# Substitutions in a minibinder against a Nudix hydrolase domain-containing protein

The target was a bacterial Nudix hydrolase domain-containing protein.

Target sequence: MSGDPAPRLGVGAFIRDAEGRLLLVQRRREPEAGHWGLPGGKVDFGETVEAAVRREIEEELGVELRLDGLLCLVDQIDRAAGSHWVAPVYLAAIAAGEPVNREPAALAAIGWFATDALPQPLTLATRVALEAAG

Starting binder sequence: MSPEEEKLARIMAMYREFQRFMRRRFGIEVNEDNVLELMDKHAEEIEQFPKSLNLTRAELEEFWDAFDDMRSEMRRRQKARRARQ

Structure prediction before any mutation:
């Protein structure tokens, strides 16, 4: 049927520094407003998922990524909101630049966190990625 | 109309909606020279922008998608202007 809802394609980056800290961003917008999550965004039409994650991170944080492989796929289903995303999450590190919040209308904060001292609450995608990372 | 022209039309429609919001809420005229700065400066208030539109949750997701496309286009334009300097 024309106009039926379909899953949308996102992408996220699981970015660690040399000390093993995880780079997280705090969401301003629904879904999961106020939650700390992985930086990322949508995959544009005609764009590979790897190109999308590099583009989104440069746009949001002003850094160049080194991608170290696919970590997991996250199913982000919110029936109450009518929202369905599928998002590959990539293992990554910063190849160049220092992260800054370049999208303060979308991101309330950014930060590096030790995995034993993570901020709360976390997005679903972040919880899934942490479990996959292990 | 090409897919590129359709996307640009949607971006410019969102830009005009943002201009109206900023004028009504703050009395501020938005143009291409200040739009990105205003988005940063008024980030918390901009969260309220779509509330007056009585959107469903799915429509709100599409709204923010269009808003983000508009931001990306304005950033591309700023980058292009800087490259000519």
């Amino acid at each position: 049927m024309s106009g039926d809802p379909a899953p949308r394609l996102g992408v996220g980056a699981f970015i660690r520094d040399a000390e093993g800290r995880l780079l997280l961003v705090q969401r301003r917008r629904e879904p999961e407003a106020g939650h700390w999550g992985l930086p990322g965004g949508k995959v544009d039409f005609g764009e590979t998922v790897e190109a999308a994650v590099r583009r989104e991170i440069e746009e949001e944080l002003g850094v160049e990524l080194r991608l170290d492989g696919l970590l997991c796929l996250v199913d982000q289903i919110d029936r109450a909101a009518g929202s369905h995303w599928v998002a590959p999450v990539y293992l990554a590190a910063i190849a160049a630049g220092e992260p800054v919040n370049r999208e303060p209308a979308a991101l309330a904060a950014i930060g590096w966190f030790a995995t034993d001292a993570l901020p709360q609450p976390l997005t679903l995608a972040t919880r899934v990625a942490l479990e996959a990372a292990g | 109309m090409s897919p590129e022209e359709e996307k640009l039309a949607r971006i410019m429609a969102m830009y005009r909606e943002f201009q109206r919001f900023m004028r009504r809420r703050f009395g501020i005229e938005v143009n291409e020279d200040n739009v990105l700065e205003l988005m940063d400066k008024h980030a918390e208030e901009i969260e309220q922008f779509p509330k007056s539109l009585n959107l469903t949750r799915a429509e709100l997701e599409e709204f923010w998608d269009a808003f983000d496309d508009m931001r990306s286009e304005m950033r591309r334009r700023q980058k292009a202007r800087r490259a000519r300097q």

All structures and binding effects here were predicted by a model, so experiments might show something different.

## 1. Mutant R57A

Taken alone, R57A was predicted to bind about as tightly as the starting design, which remained the running best. In binder helix 3, both arginine and alanine rested against target A81, suggesting that this contact needed neither length nor charge. Binder D65 lost its salt bridge to target K42 at no evident cost.

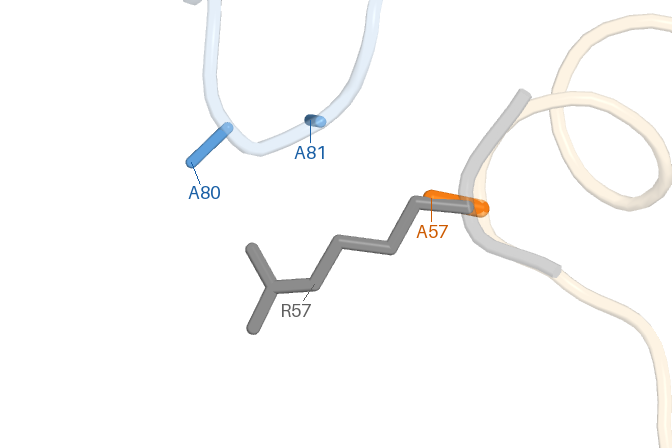
R57A near target A80 and A81, with the old side chain gray, the new one orange and target residues blue. Throughout, dashed lines are the polar contacts of just the one model drawn; the text counts only contacts that most of the models share.

## 2. Mutant E62D

The E62D mutant brought no real gain or loss in predicted binding and was set aside. In helix 3, E62 had no steady target partner, whereas the shorter aspartate formed a salt bridge with target R8. The bridge from binder D65 to target K42 disappeared, so the changes may have cancelled.

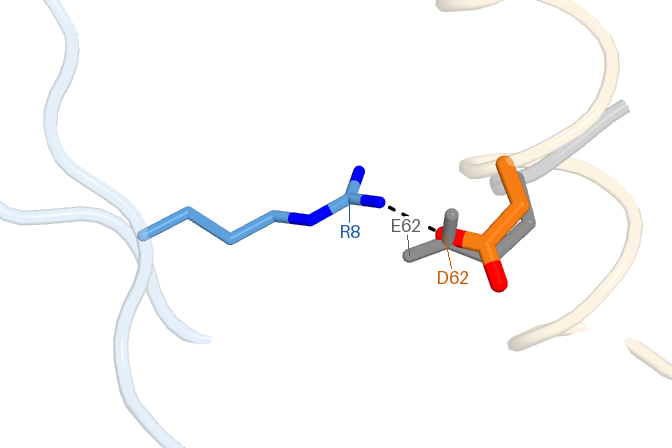
E62D beside target R8.

## 3. Mutant D68E

In this binder, D68E reduced predicted binding and was dropped. D68, in helix 3, had formed a salt bridge with target R29, and the mutant could not be placed reliably on the target. Glutamate keeps the charge but adds a methylene group, so the pairing probably depended on reach as well as charge.

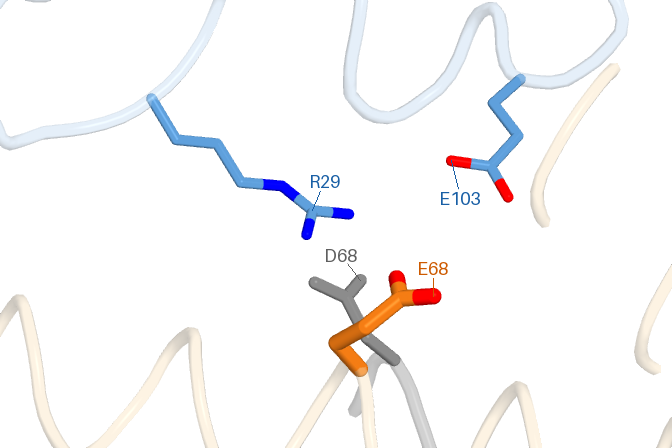
D68E with target R29 and E103.

## 4. Mutant R75H

With R75H in place, the target was engaged about as well as by the running best, according to the model. In helix 3, R75 had paired with target E103 while lying near the like charge of target R102. Histidine, usually neutral, instead hydrogen-bonded to R102. Giving up both an attraction and a repulsion may have left the balance even, and arginine was retained.

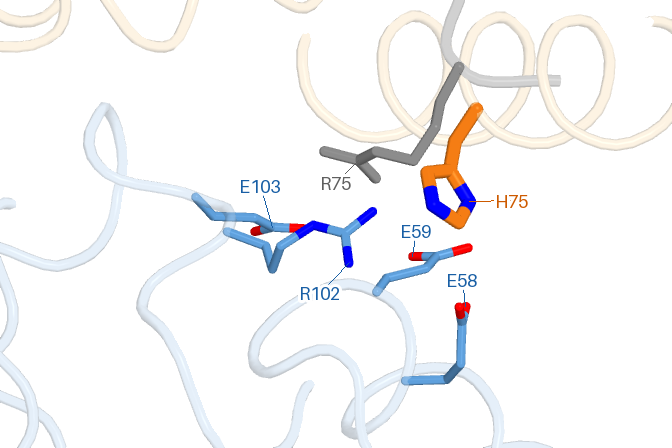
R75H among target E58, E59, R102 and E103.

## 5. Mutant D40W

Engineering in D40W made the binder a looser predicted partner, and the substitution was discarded. D40, in helix 2, had lain against target P104, a loop residue. The mutant had no dependable binding arrangement, so crowding of that loop by the bulky indole was only a possible explanation.

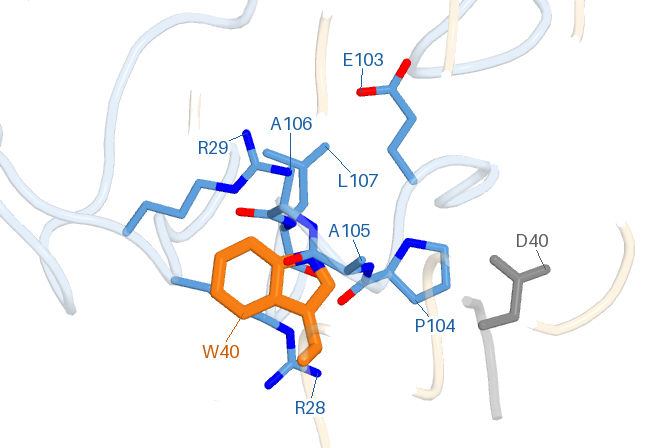
D40W laid onto the earlier design's pose, near target R28, R29 and E103 through L107.

## 6. Mutant E47F

For the E47F mutant, binding was expected to be far stronger than the running best's. In helix 2, E47 had touched target R28 and formed a salt bridge with it. Phenylalanine lay against both R28 and R29 of that target loop. Salt bridges also appeared from binder E44 to target R28 and from binder K79 to target E58.

An aromatic ring suits arginine's flat guanidinium group and aliphatic stem, so the binder plausibly gained packing while E44 took over the charge pairing. This mutant became the running best.

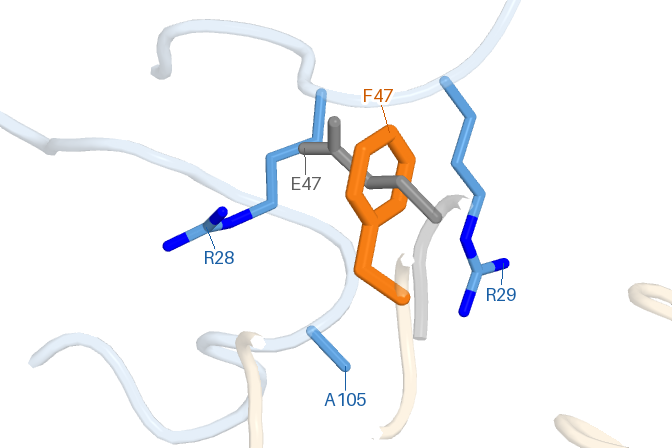
E47F with target R28, R29 and A105.

## 7. Mutant W64Q

As the only change to the running best, W64Q was predicted to make binding far less tight and was rejected. The helix 3 tryptophan had leaned on target R29, and with glutamine no trustworthy complex emerged. A small polar amide probably could not replace the broad surface that the indole offered this arginine.

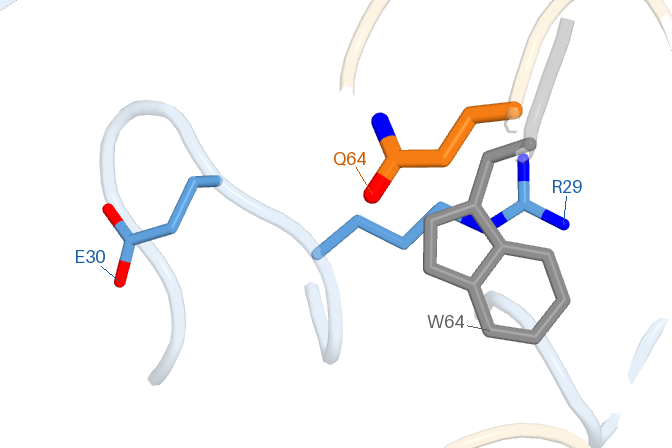
W64Q beside target R29 and E30.

## 8. Mutant A43Y

The A43Y mutant was one to drop, with worse predicted binding. Alanine and tyrosine at this helix 2 position both touched target P104 and A105, so the contacts did not explain the loss. The larger ring may have fitted less comfortably against the loop.

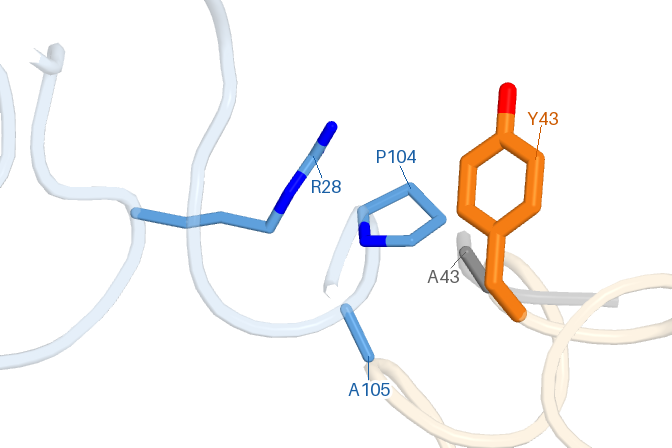
A43Y near target R28, P104 and A105.

## 9. Mutant E44D

In this binder, E44D left predicted binding essentially unaltered and was not carried forward. Either acid reached from helix 2 to form a salt bridge with target R28. Unlike binder position 68, this site appeared to tolerate both lengths.

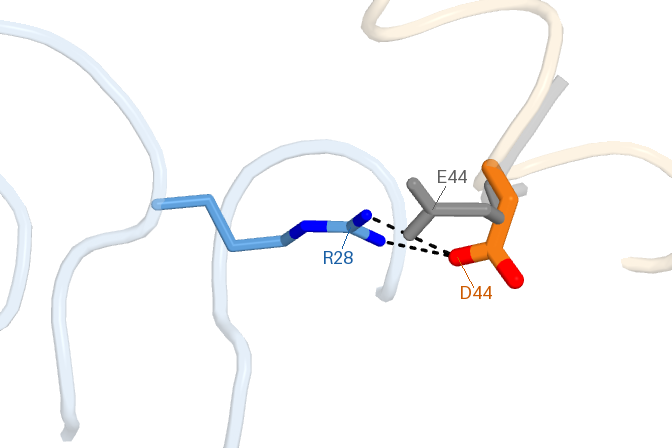
E44D beside target R28.

## 10. Mutant R75K

With R75K in place, modelled engagement of the target was worse, so arginine stayed. In the running best, R75 lay near target R102 but no longer paired with target E103. Lysine remained near that like charge, touched target E59 and bridged to target E58, while binder K79 lost its own bridge to E58. The lysines may have competed, although the contacts did not clearly explain why lysine cost binding when histidine had been tolerated earlier.

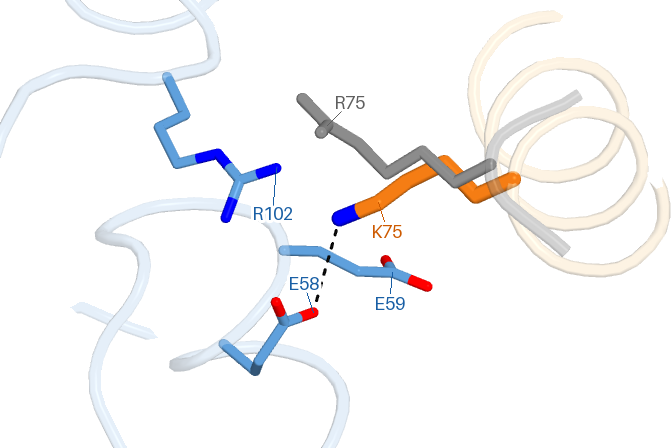
R75K with target E58, E59 and R102.

## 11. Mutant F67D

Introducing F67D gave the target a far looser predicted partner, and the mutant was discarded. F67, in helix 3, had only grazed target R29, yet the aspartate mutant could not be positioned with confidence. The ring may have supported the binder's own helical packing, a role poorly suited to a small charged group.

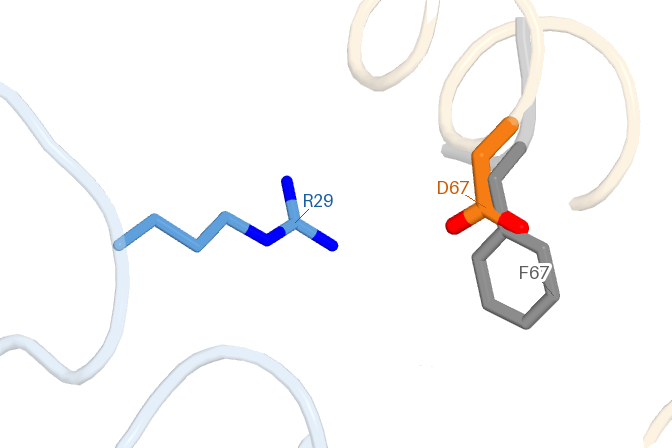
F67D near target R29.

## 12. Mutant F47Q

For F47Q, expected binding was weaker than the running best's, so phenylalanine was kept. Glutamine still touched target R28 and hydrogen-bonded to the backbone of target A105, but gave up the contact with target R29. Binder E61 gained a hydrogen bond to target S83, and binder K79 lost its bridge to target E58. With both glutamate and glutamine faring worse here, a ring spanning the arginines seemed the useful feature.

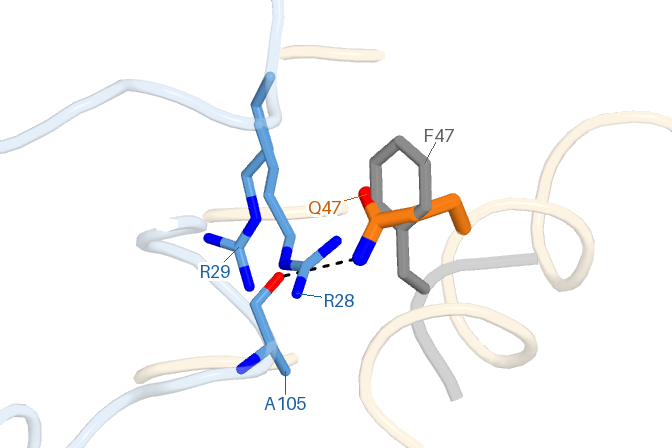
F47Q with target R28, R29 and A105.

## 13. Mutant E61Y

Taken alone, E61Y was predicted to bind less tightly than the running best and was dropped. In helix 3, E61 had formed a salt bridge with R8 on a target strand. Tyrosine instead settled against target E30, P31, A81 and S83. This wider packing apparently did not repay the lost charge pairing.

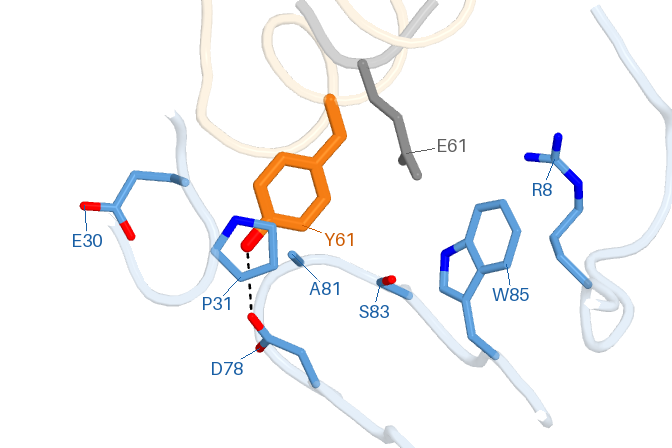
E61Y among target R8, E30, P31, A81 and S83.

## 14. Mutant M39N

The M39N mutant was a keeper: it bound better in the model and became the running best. Neither side chain at this binder loop position touched the target steadily. Elsewhere, binder R75 regained its salt bridge to target E103, while binder K79 lost its bridge to target E58. Asparagine often suits turns, so it may have helped indirectly through the loop's shape.

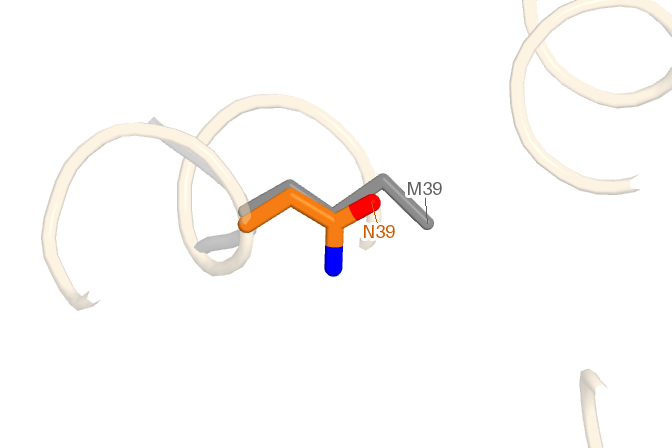
M39N, with no target residue close enough to be drawn.

## 15. Mutant F67Y

In this binder, F67Y made little difference to predicted binding, and phenylalanine stayed. Either ring only brushed target R29. Set beside the aspartate result, this suggested that the position needed a bulky, largely nonpolar side chain but could accept a hydroxyl.

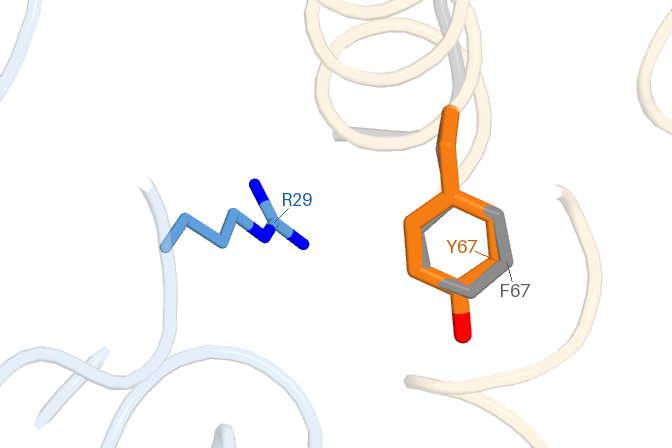
F67Y near target R29.

## 16. Mutant L8M

With L8M in place, predicted engagement of the target was better, and the substitution was kept. Neither leucine nor methionine at this helix 1 position made lasting contact with the target. Binder I46 replaced binder A43 against target A105, binder D40 lost contact with target P104, and binder D68 no longer lay near the like charge of target E103. Flexible methionine may have let the helices settle differently, easing that repulsion.

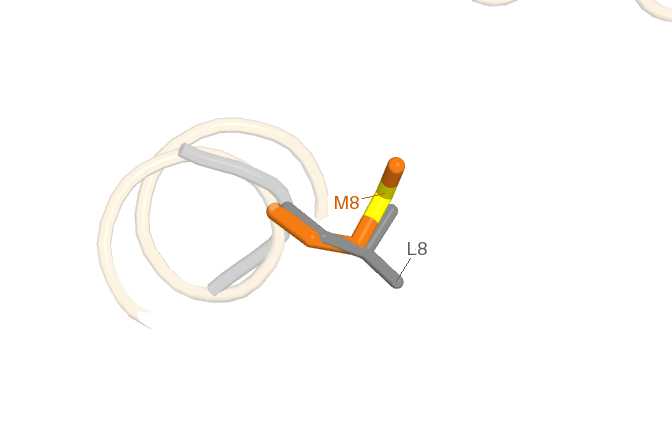
L8M, with no target residue near enough to be shown.

## The final design and what the target favors

The overall best design carried E47F, M39N and L8M. It was predicted to bind far better than the starting design, with a confidently modelled interface.

Final binder sequence: MSPEEEKMARIMAMYREFQRFMRRRFGIEVNEDNVLELNDKHAEEIFQFPKSLNLTRAELEEFWDAFDDMRSEMRRRQKARRARQ

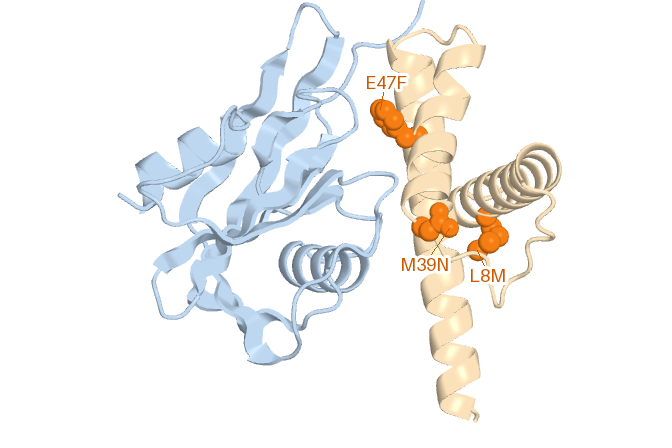
The final complex, with the target pale blue, the binder pale orange and the side chains that differ from the start as orange spheres.

Above all, the predictions favored aromatic side chains against the target's R28 and R29 loop, with binder F47 touching both arginines and binder W64 against R29. Acids complemented this packing: the short binder D68 for target R29, either acid at binder position 44 for target R28, and binder E61 for target R8. Further salt bridges, untested by substitution, joined binder K7, D65, D69 and R71 to target D44, R8, K42 and E103, respectively.

Around these contacts, the predictions favored a binder with a small residue at 43, a ring at 67, asparagine at 39 and methionine at 8, while position 57 tolerated alanine. They disfavored replacing the rings at 47, 64 or 67 with the acids or amides tried, adding bulky aromatics at 40 or 43, trading the acid at 61 for tyrosine, lengthening the acid at 68, and placing lysine at 75.